User: The target is a secretion system C-terminal sorting domain-containing protein from Tenacibaculum.

Target sequence: MVLSAFGVVIIENCACDATLSVGGGVLTKQKSPKLYQNIPNPFSSTSTIKYFLPHDINSAYMIFTNTVGKIISKINLEDRGEVELNINSDKLPVGVYHNTLIINNKKVDSKRMIIK

Starting nanobody: QVQLQESGGGLVQAGGSLRLSCAASGRISSTFAMGWFRQAPGKEREFVTAISYSGLITNYADSVKGRFTISRDNAKNTAYLQMNSLKPEDTAVYYCAGEELVDYRRGRFYKYWGQGTQVTVSS

Co-folded model of the target and the binder:
Amino acid sequence: MVLSAFGVVIIENCACDATLSVGGGVLTKQKSPKLYQNIPNPFSSTSTIKYFLPHDINSAYMIFTNTVGKIISKINLEDRGEVELNINSDKLPVGVYHNTLIINNKKVDSKRMIIK
Amino acid sequence: QVQLQESGGGLVQAGGSLRLSCAASGRISSTFAMGWFRQAPGKEREFVTAISYSGLITNYADSVKGRFTISRDNAKNTAYLQMNSLKPEDTAVYYCAGEELVDYRRGRFYKYWGQGTQVTVSS
């Protein structure tokens, strides 16, 4: 694969793969994976996690952990593009949790979520 | 190894309700997700709903959202599917499914499957 084209830059300065394809003379901008903060946060019953997954990944999943790092839920993320994941805290103690996005077996991002 | 056993299927009139149960036996972990798939005659098996072990995550196919509710009781290792406002197009064999591994490739998401229970919705 050839990566070139000075002057087209993804400014986000993240660990995301920002690649530029030059084949055929068409300049394209690849979108990086994105994990957004759950809204509402804090929350007492339901919240929504939005994320973006590019189509060119092999695997994605999200893990949810408590403050000591114990995994309390784990889910495969099958959809690509802009995706919403609804969560419900009715069976969980109040407290601080984390949700971590894993793509191709590598941590991409993590957000703190607060159940009140 | 895990074995899944569905119950609660049957015949019901359109607009009615039915509750399916899926009991898991064997050793499951705190990451064991459970879900429901269905297959109508002449159609491919389709996703209905799934719930994570803690219940933090639930997911519903658009065709059942607002009418079906998944829950689980981890003391009994049992998942439940409450089906309300049933329609003739909900007629299918409903399969319980379960999975321990998260790094599952697309196309094979659940390792464990029940034998299915028939749901028939008459008009």

Model: Every structure and every effect on binding described here is computed rather than measured.

User: Round 1 is I57V+V102L, numbering sequentially along each chain. What happens?

Model: In the starting design, the first parent, I57 in CDR2 rests against target F64, I75 and L85, while V102 in CDR3 grazes target K74. The predicted effect is neutral, so the parent stays. V57 loses F64, and L102 adds only a faint touch on target N76.

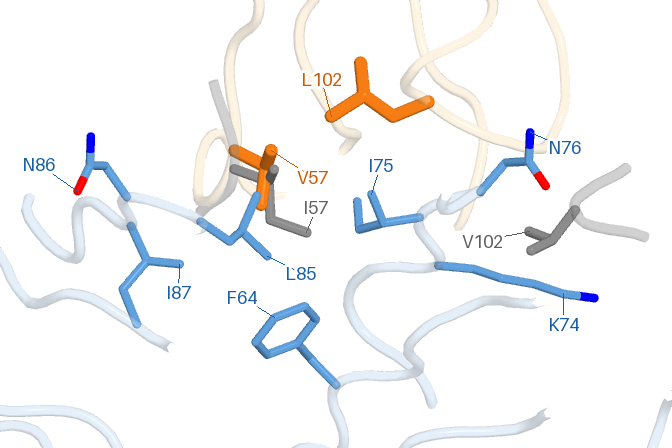
I57V+V102L near target F64, K74, I75 and L85, with old side chains gray, new ones orange and target residues blue. In every panel, a dashed line is a polar contact in that particular model; the description keeps to bonds found in a majority of the models.

User: What about S54N+Y104R+F109L in round 2?

Model: S54 hydrogen-bonds to target S73 and the I72 backbone, Y104 brushes target N76, and F109 leans on target E78. The variant comes out behind in the prediction and has no reliable pose. Asparagine may fit poorly in serine's place, but the edits cannot be separated.

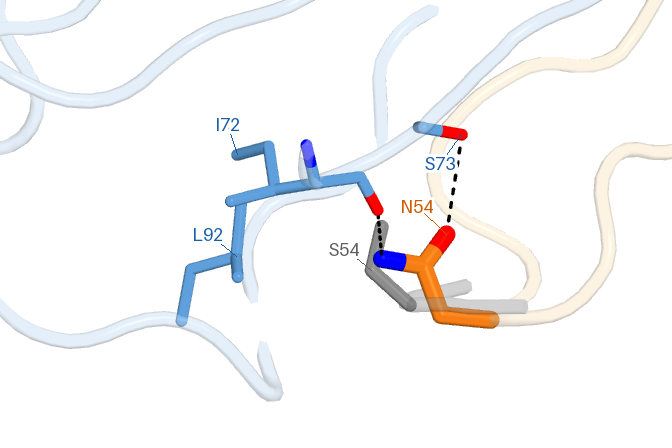
S54N beside target I72, S73 and L92.

User: Round 3 tries S30G+S52I+S54L.

Model: S30 lightly touches target I71 and I72, while S52 and S54 both hydrogen-bond to target S73. The combination is predicted to weaken binding, and its placement is uncertain. Isoleucine and leucine add bulk and have no hydroxyl to offer S73, which is a plausible cause.

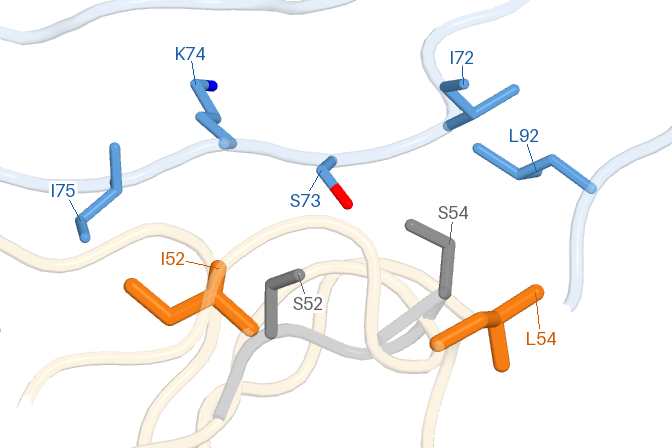
S52I+S54L laid onto the parent's pose, near target I72, S73 and L92.

User: And round 4, T31W+I57V?

Model: T31 in CDR1 lies against target K74, and I57 covers the hydrophobic patch at target F64, I75 and L85. The pair is disfavored by the calculation. No dependable pose emerges to show whether the larger ring, the shorter valine or their combination is responsible.

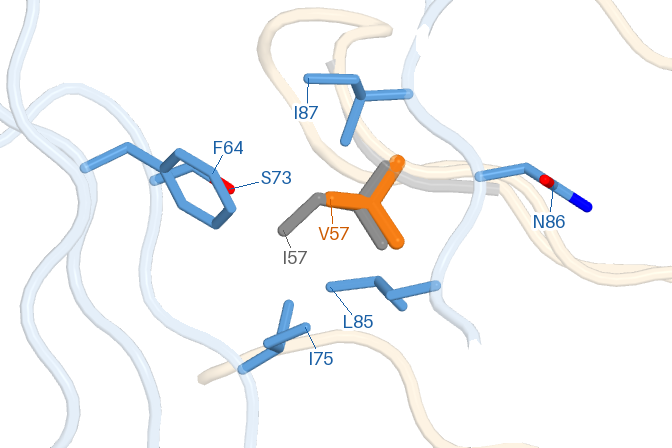
I57V facing target F64, I75 and L85.

User: Round 5 combines T31W+E99G+V102L. How does it fare?

Model: T31 sits against target K74, V102 just reaches that lysine, and E99 in CDR3 has no stable contact. The predicted effect is strongly positive, and this becomes the parent.

The pose shifts. L102 forms backbone hydrogen bonds with target K74 and N76, much as neighboring strands pair, and its side chain meets target I75. W31 contacts target I71 and K74, and binder L101 gains target Y61 and N76. Binder F109 leaves target E78, while binder D103 brings a like charge near it.

T31W and V102L have each appeared without benefit, so glycine's flexibility may be what lets CDR3 settle along the strand. E99G is not tested alone, however, and the credit belongs to the combination.

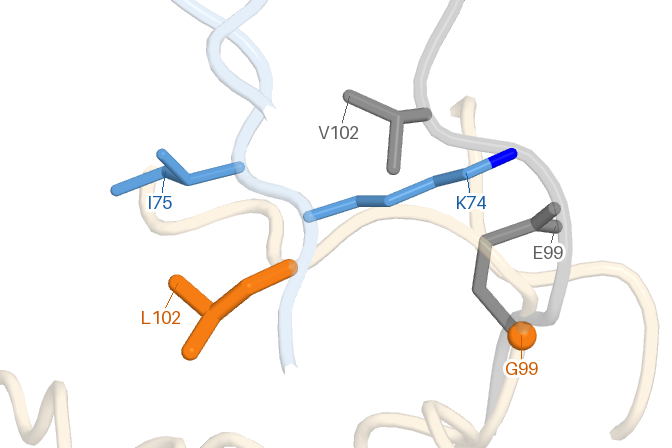
E99G+V102L with target K74 and I75, the old binder laid onto the new pose.

User: What does L102I+F109Q do in round 6?

Model: L102 pairs with the target strand around I75, and F109 now rests on target N76. The edits are computed to be highly unfavorable, leaving no trustworthy pose. Isoleucine's branch next to the backbone may fit badly, or the aromatic ring at 109 may be missed.

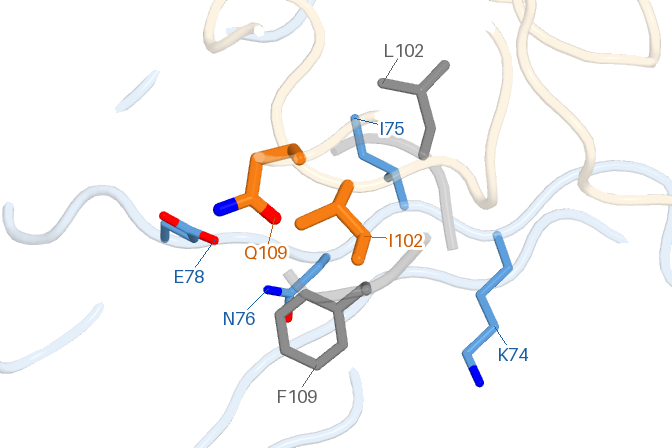
L102I+F109Q near target K74, I75, N76 and E78.

User: Round 7 is L56R+N59R+Y104R.

Model: L56 nestles among target F64, I87 and L92 and pairs its backbone with target N88. N59 hydrogen-bonds to the target F6 backbone, and Y104 touches target V8 and I75 while bonding to D79. The variant comes out far behind in the prediction, with no clear placement. Burying a charge in the hydrophobic site of L56 is a likely cost, though the other arginines may contribute.

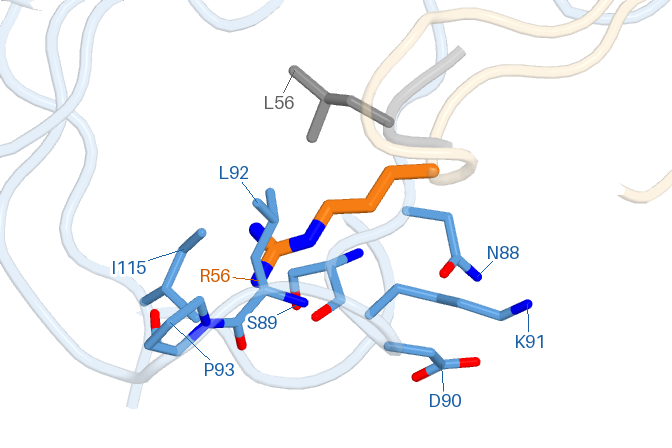
L56R laid onto the parent's pose, near target N88, K91 and L92.

User: How about F109W alone in round 8?

Model: F109 in CDR3 lies against target N76. The predicted effect is negative. Tryptophan touches the same residue, so the contacts do not explain the loss, and the larger ring finds no new partner.

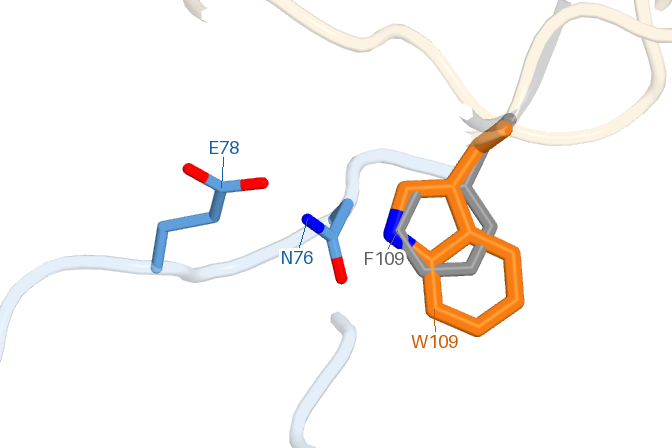
F109W beside target N76 and E78.

User: And S54D in round 9?

Model: S54 sits against target I72 and hydrogen-bonds to target S73. This edit is predicted to weaken binding greatly, and no reliable pose remains. Aspartate cannot donate a hydrogen bond as serine does, and its charge is probably costly to strip of water beside an isoleucine.

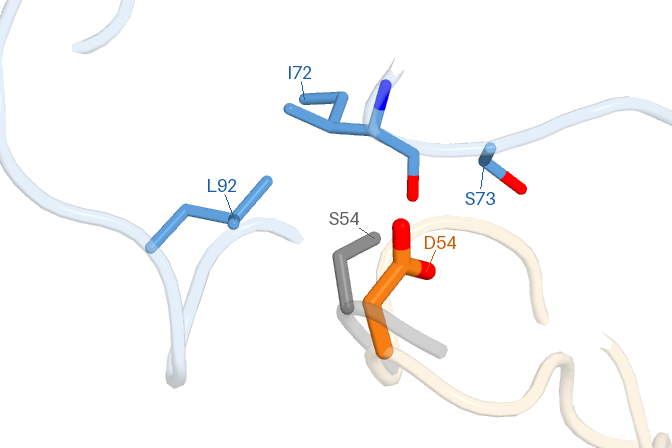
S54D with target I72, S73 and L92.

User: Round 10 introduces S30M+T58M.

Model: Both positions are peripheral, with S30 skimming target I71 and I72 and T58 skimming target F6 and G7. The pair is strongly disfavored by the calculation. M30 makes only light contact, M58 reaches target N88, and the pose shifts. Binder R106 gains a salt bridge to target D79 and binder F109 meets target E78, but binder S52 and S54 lose their bonds to target S73. That loss may outweigh the gains.

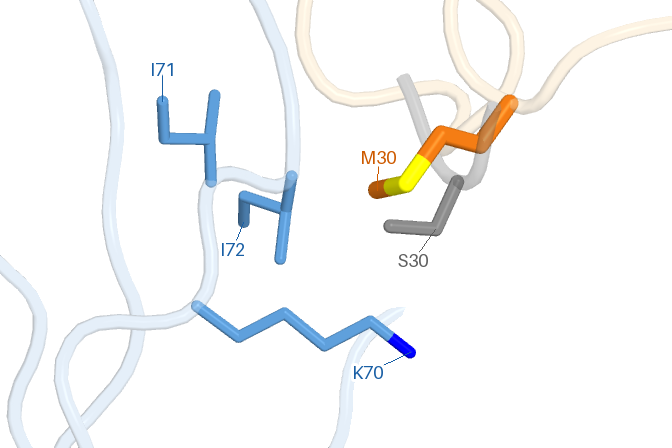
S30M near target K70, I71 and I72.

User: What follows from W31N+Y104R in round 11?

Model: W31 covers target I71 and K74, and Y104 contacts target V8, I75 and D79. The prediction is essentially unchanged, so the parent stays. N31 keeps I71, R104 only grazes D79, and binder S54 picks up target L92. Neither aromatic side chain seems indispensable here, which also suggests that Y104R alone does not account for round 7.

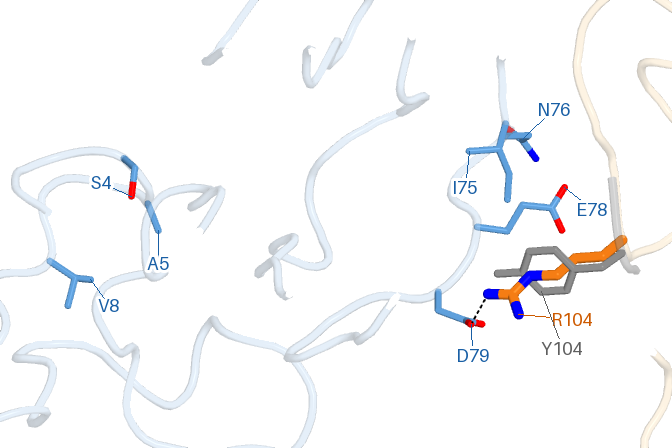
Y104R near target V8, I75 and D79.

User: Round 12 is S52K.

Model: S52 in CDR2 hydrogen-bonds to target S73. The predicted effect is strongly negative, and the binder cannot be placed with confidence. A long, charged lysine probably lacks room where a small hydroxyl meets the strand.

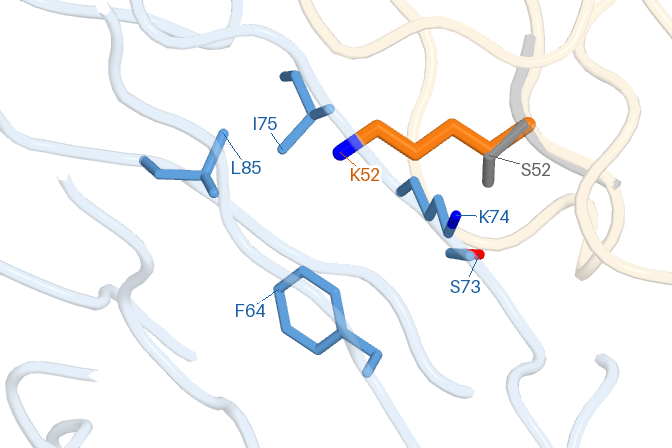
S52K laid onto the parent's pose, near target F64, S73, K74 and I75.

User: What about Y53S+L102A in round 13?

Model: Y53 brushes target I72 and S73, while L102 bonds to the target backbone at K74 and N76 and lies on I75. The edits are computed to be very unfavorable, with no settled pose. Alanine could still make backbone bonds, so the leucine side chain may matter in itself, although losing the tyrosine could also hurt.

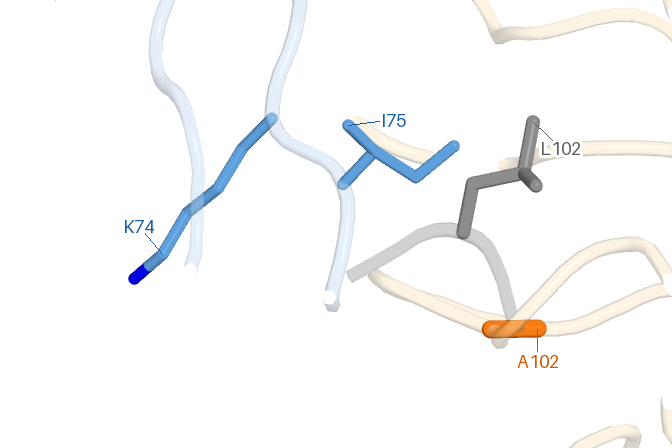
L102A beside target K74 and I75.

User: Round 14 tries N59T.

Model: N59 in CDR2 hydrogen-bonds to the backbone of target F6. The edit is predicted to strengthen binding and is carried forward. T59 has no lasting target contact, while binder Y104 gains a hydrogen bond to the target E78 backbone. The benefit may be indirect, since the local contacts do not explain it.

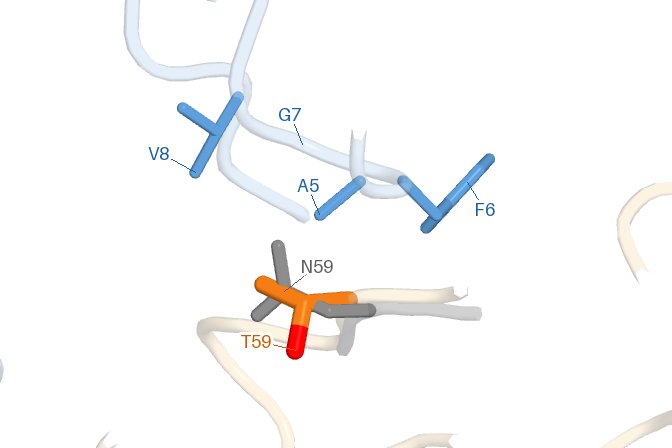
N59T near target A5, F6, G7 and V8.

User: How does D103I+Y104F do in round 15?

Model: D103 sits near the like charge of target E78. Y104 rests on target I75 and D79, hydrogen-bonding to D79 and the E78 backbone. The variant falls far behind the new parent in the prediction. I103 only skims target N76 and E78, F104 keeps just I75, and binder F109 loses N76. Any relief of repulsion seems outweighed by lost contacts, but position 104 tolerates arginine in round 11, so D103I may share the blame.

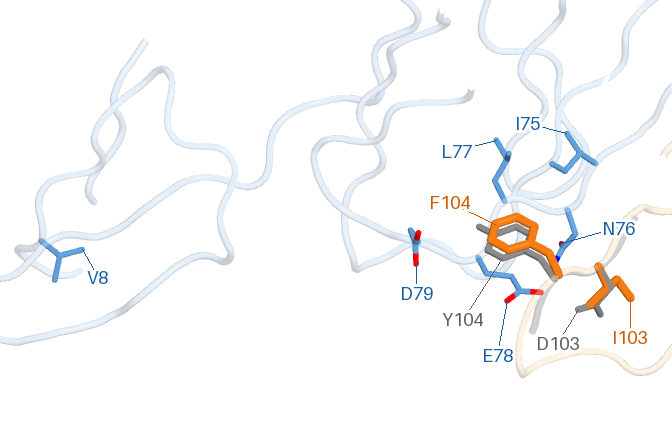
D103I+Y104F near target I75, N76, E78 and D79.

User: Round 16 is T58Y+L102K.

Model: T58 has no consistent contact, and L102 runs along target K74 to N76. The calculation heavily disfavors the pair and gives no dependable pose. Lysine would put a charge by hydrophobic I75 and positive K74, a likely mismatch, though the bulk at 58 may also count.

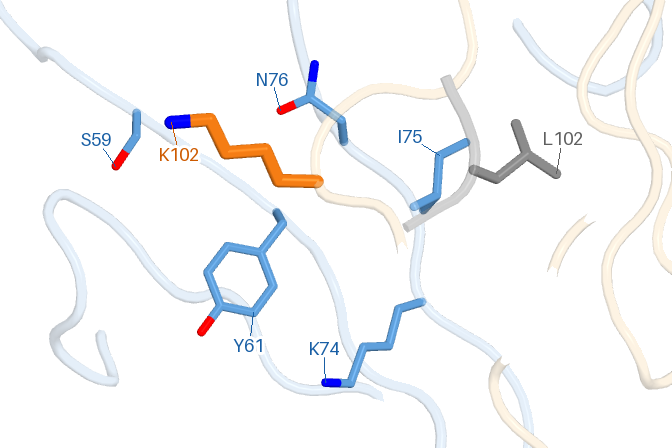
L102K laid onto the parent's pose, near target Y61, K74, I75 and N76.

User: And L101V+Y104W in round 17?

Model: L101 spreads across target Y61, K74, I75 and N76, and Y104 engages target I75, E78 and D79. The edits are predicted to weaken binding sharply. V101 loses steady contact, W104 retains only I75, and the pose moves. Binder L102 now leans on K74 but loses its backbone bond there and its contact with I75, while binder S52 lets go of target S73. Valine may be too short, or tryptophan too large, to keep CDR3 aligned.

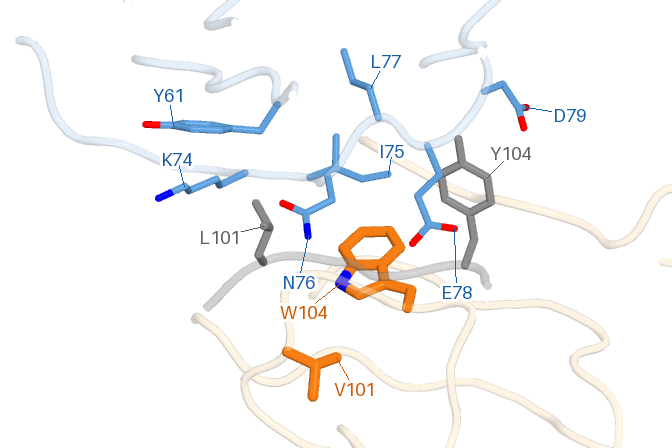
L101V+Y104W with target Y61, K74, I75 and D79.

User: Round 18 brings Y53L+L102V+F109V.

Model: Y53 grazes target I72, L102 pairs with the strand around target I75, and F109 lies on target N76. The predicted effect is large and negative. L53 still grazes I72 and V102 keeps leucine's contacts, but V109 hardly reaches N76. Binder L101 loses target Y61, and binder Y104 loses I75 and its bond to the target E78 backbone. Backbone pairing alone appears insufficient when the surrounding packing loosens.

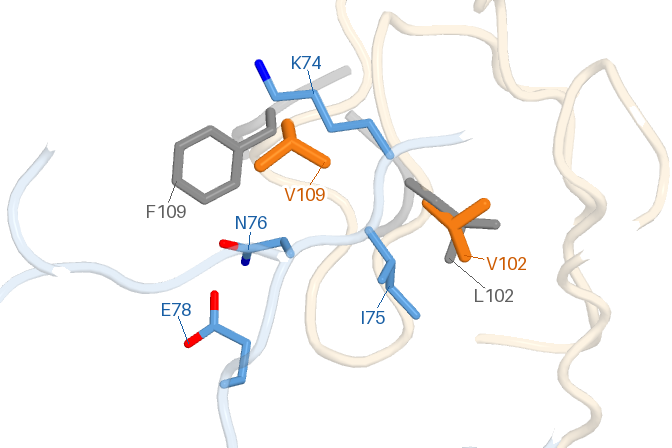
L102V+F109V near target K74, I75, N76 and E78.

User: What does A33P+R106T do in round 19?

Model: Neither A33 in CDR1 nor R106 in CDR3 has a steady target contact. The pair is favored by the calculation and is kept. The new residues have none either, but binder S30 gains a hydrogen bond to the target I71 backbone, W31 meets target S73, and I57 meets target L85. Proline may stiffen CDR1 in a useful shape, though the threonine could matter as much.

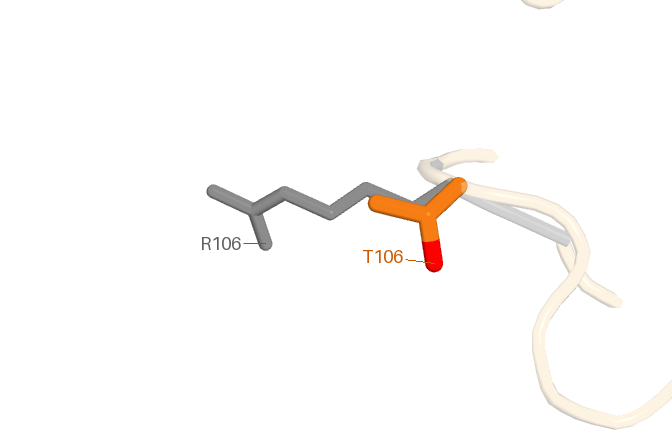
R106T, with no target residue close enough to draw.

User: Which design is best overall?

Model: The round 19 design, carrying T31W+A33P+N59T+E99G+V102L+R106T, comes out far ahead of the start in the prediction, with a confidently modelled interface.

Final sequence: QVQLQESGGGLVQAGGSLRLSCAASGRISSWFPMGWFRQAPGKEREFVTAISYSGLITTYADSVKGRFTISRDNAKNTAYLQMNSLKPEDTAVYYCAGGELLDYRTGRFYKYWGQGTQVTVSS

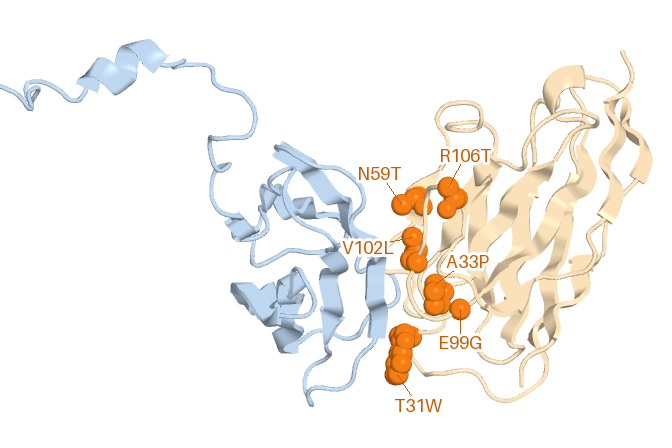
The final complex, with the target pale blue, the binder pale orange and side chains that differ from the start as orange spheres.

User: What does this target want from a binder?

Model: The predictions favor a binder that follows the target strand from I72 to N76 and covers the neighboring hydrophobic patch. In CDR2, that means small hydroxyl side chains at 52 and 54 for target S73, with aliphatic L56 and I57 over target F64, L85, I87 and L92.

In CDR3, they favor leucine at 102, paired with the target backbone, leucine at 101 against target Y61, and phenylalanine at 109 on target N76. The pairing first appears when G99, W31 and L102 come together. W31 and Y104 make broad contacts, though they seem more replaceable. The final model also has salt bridges from binder E100, R105 and R108 to target K74, D79 and E78, respectively, which no edit tests.

The calculation disfavors lysine at 52, aspartate at 54 and tryptophan at 109. Less directly, combined edits argue against charge at 56 or 102, bulk at 58, and shorter side chains at 101 or 102. Positions with little or no target contact deserve attention too, since every predicted gain includes an edited residue that ends up without a steady one.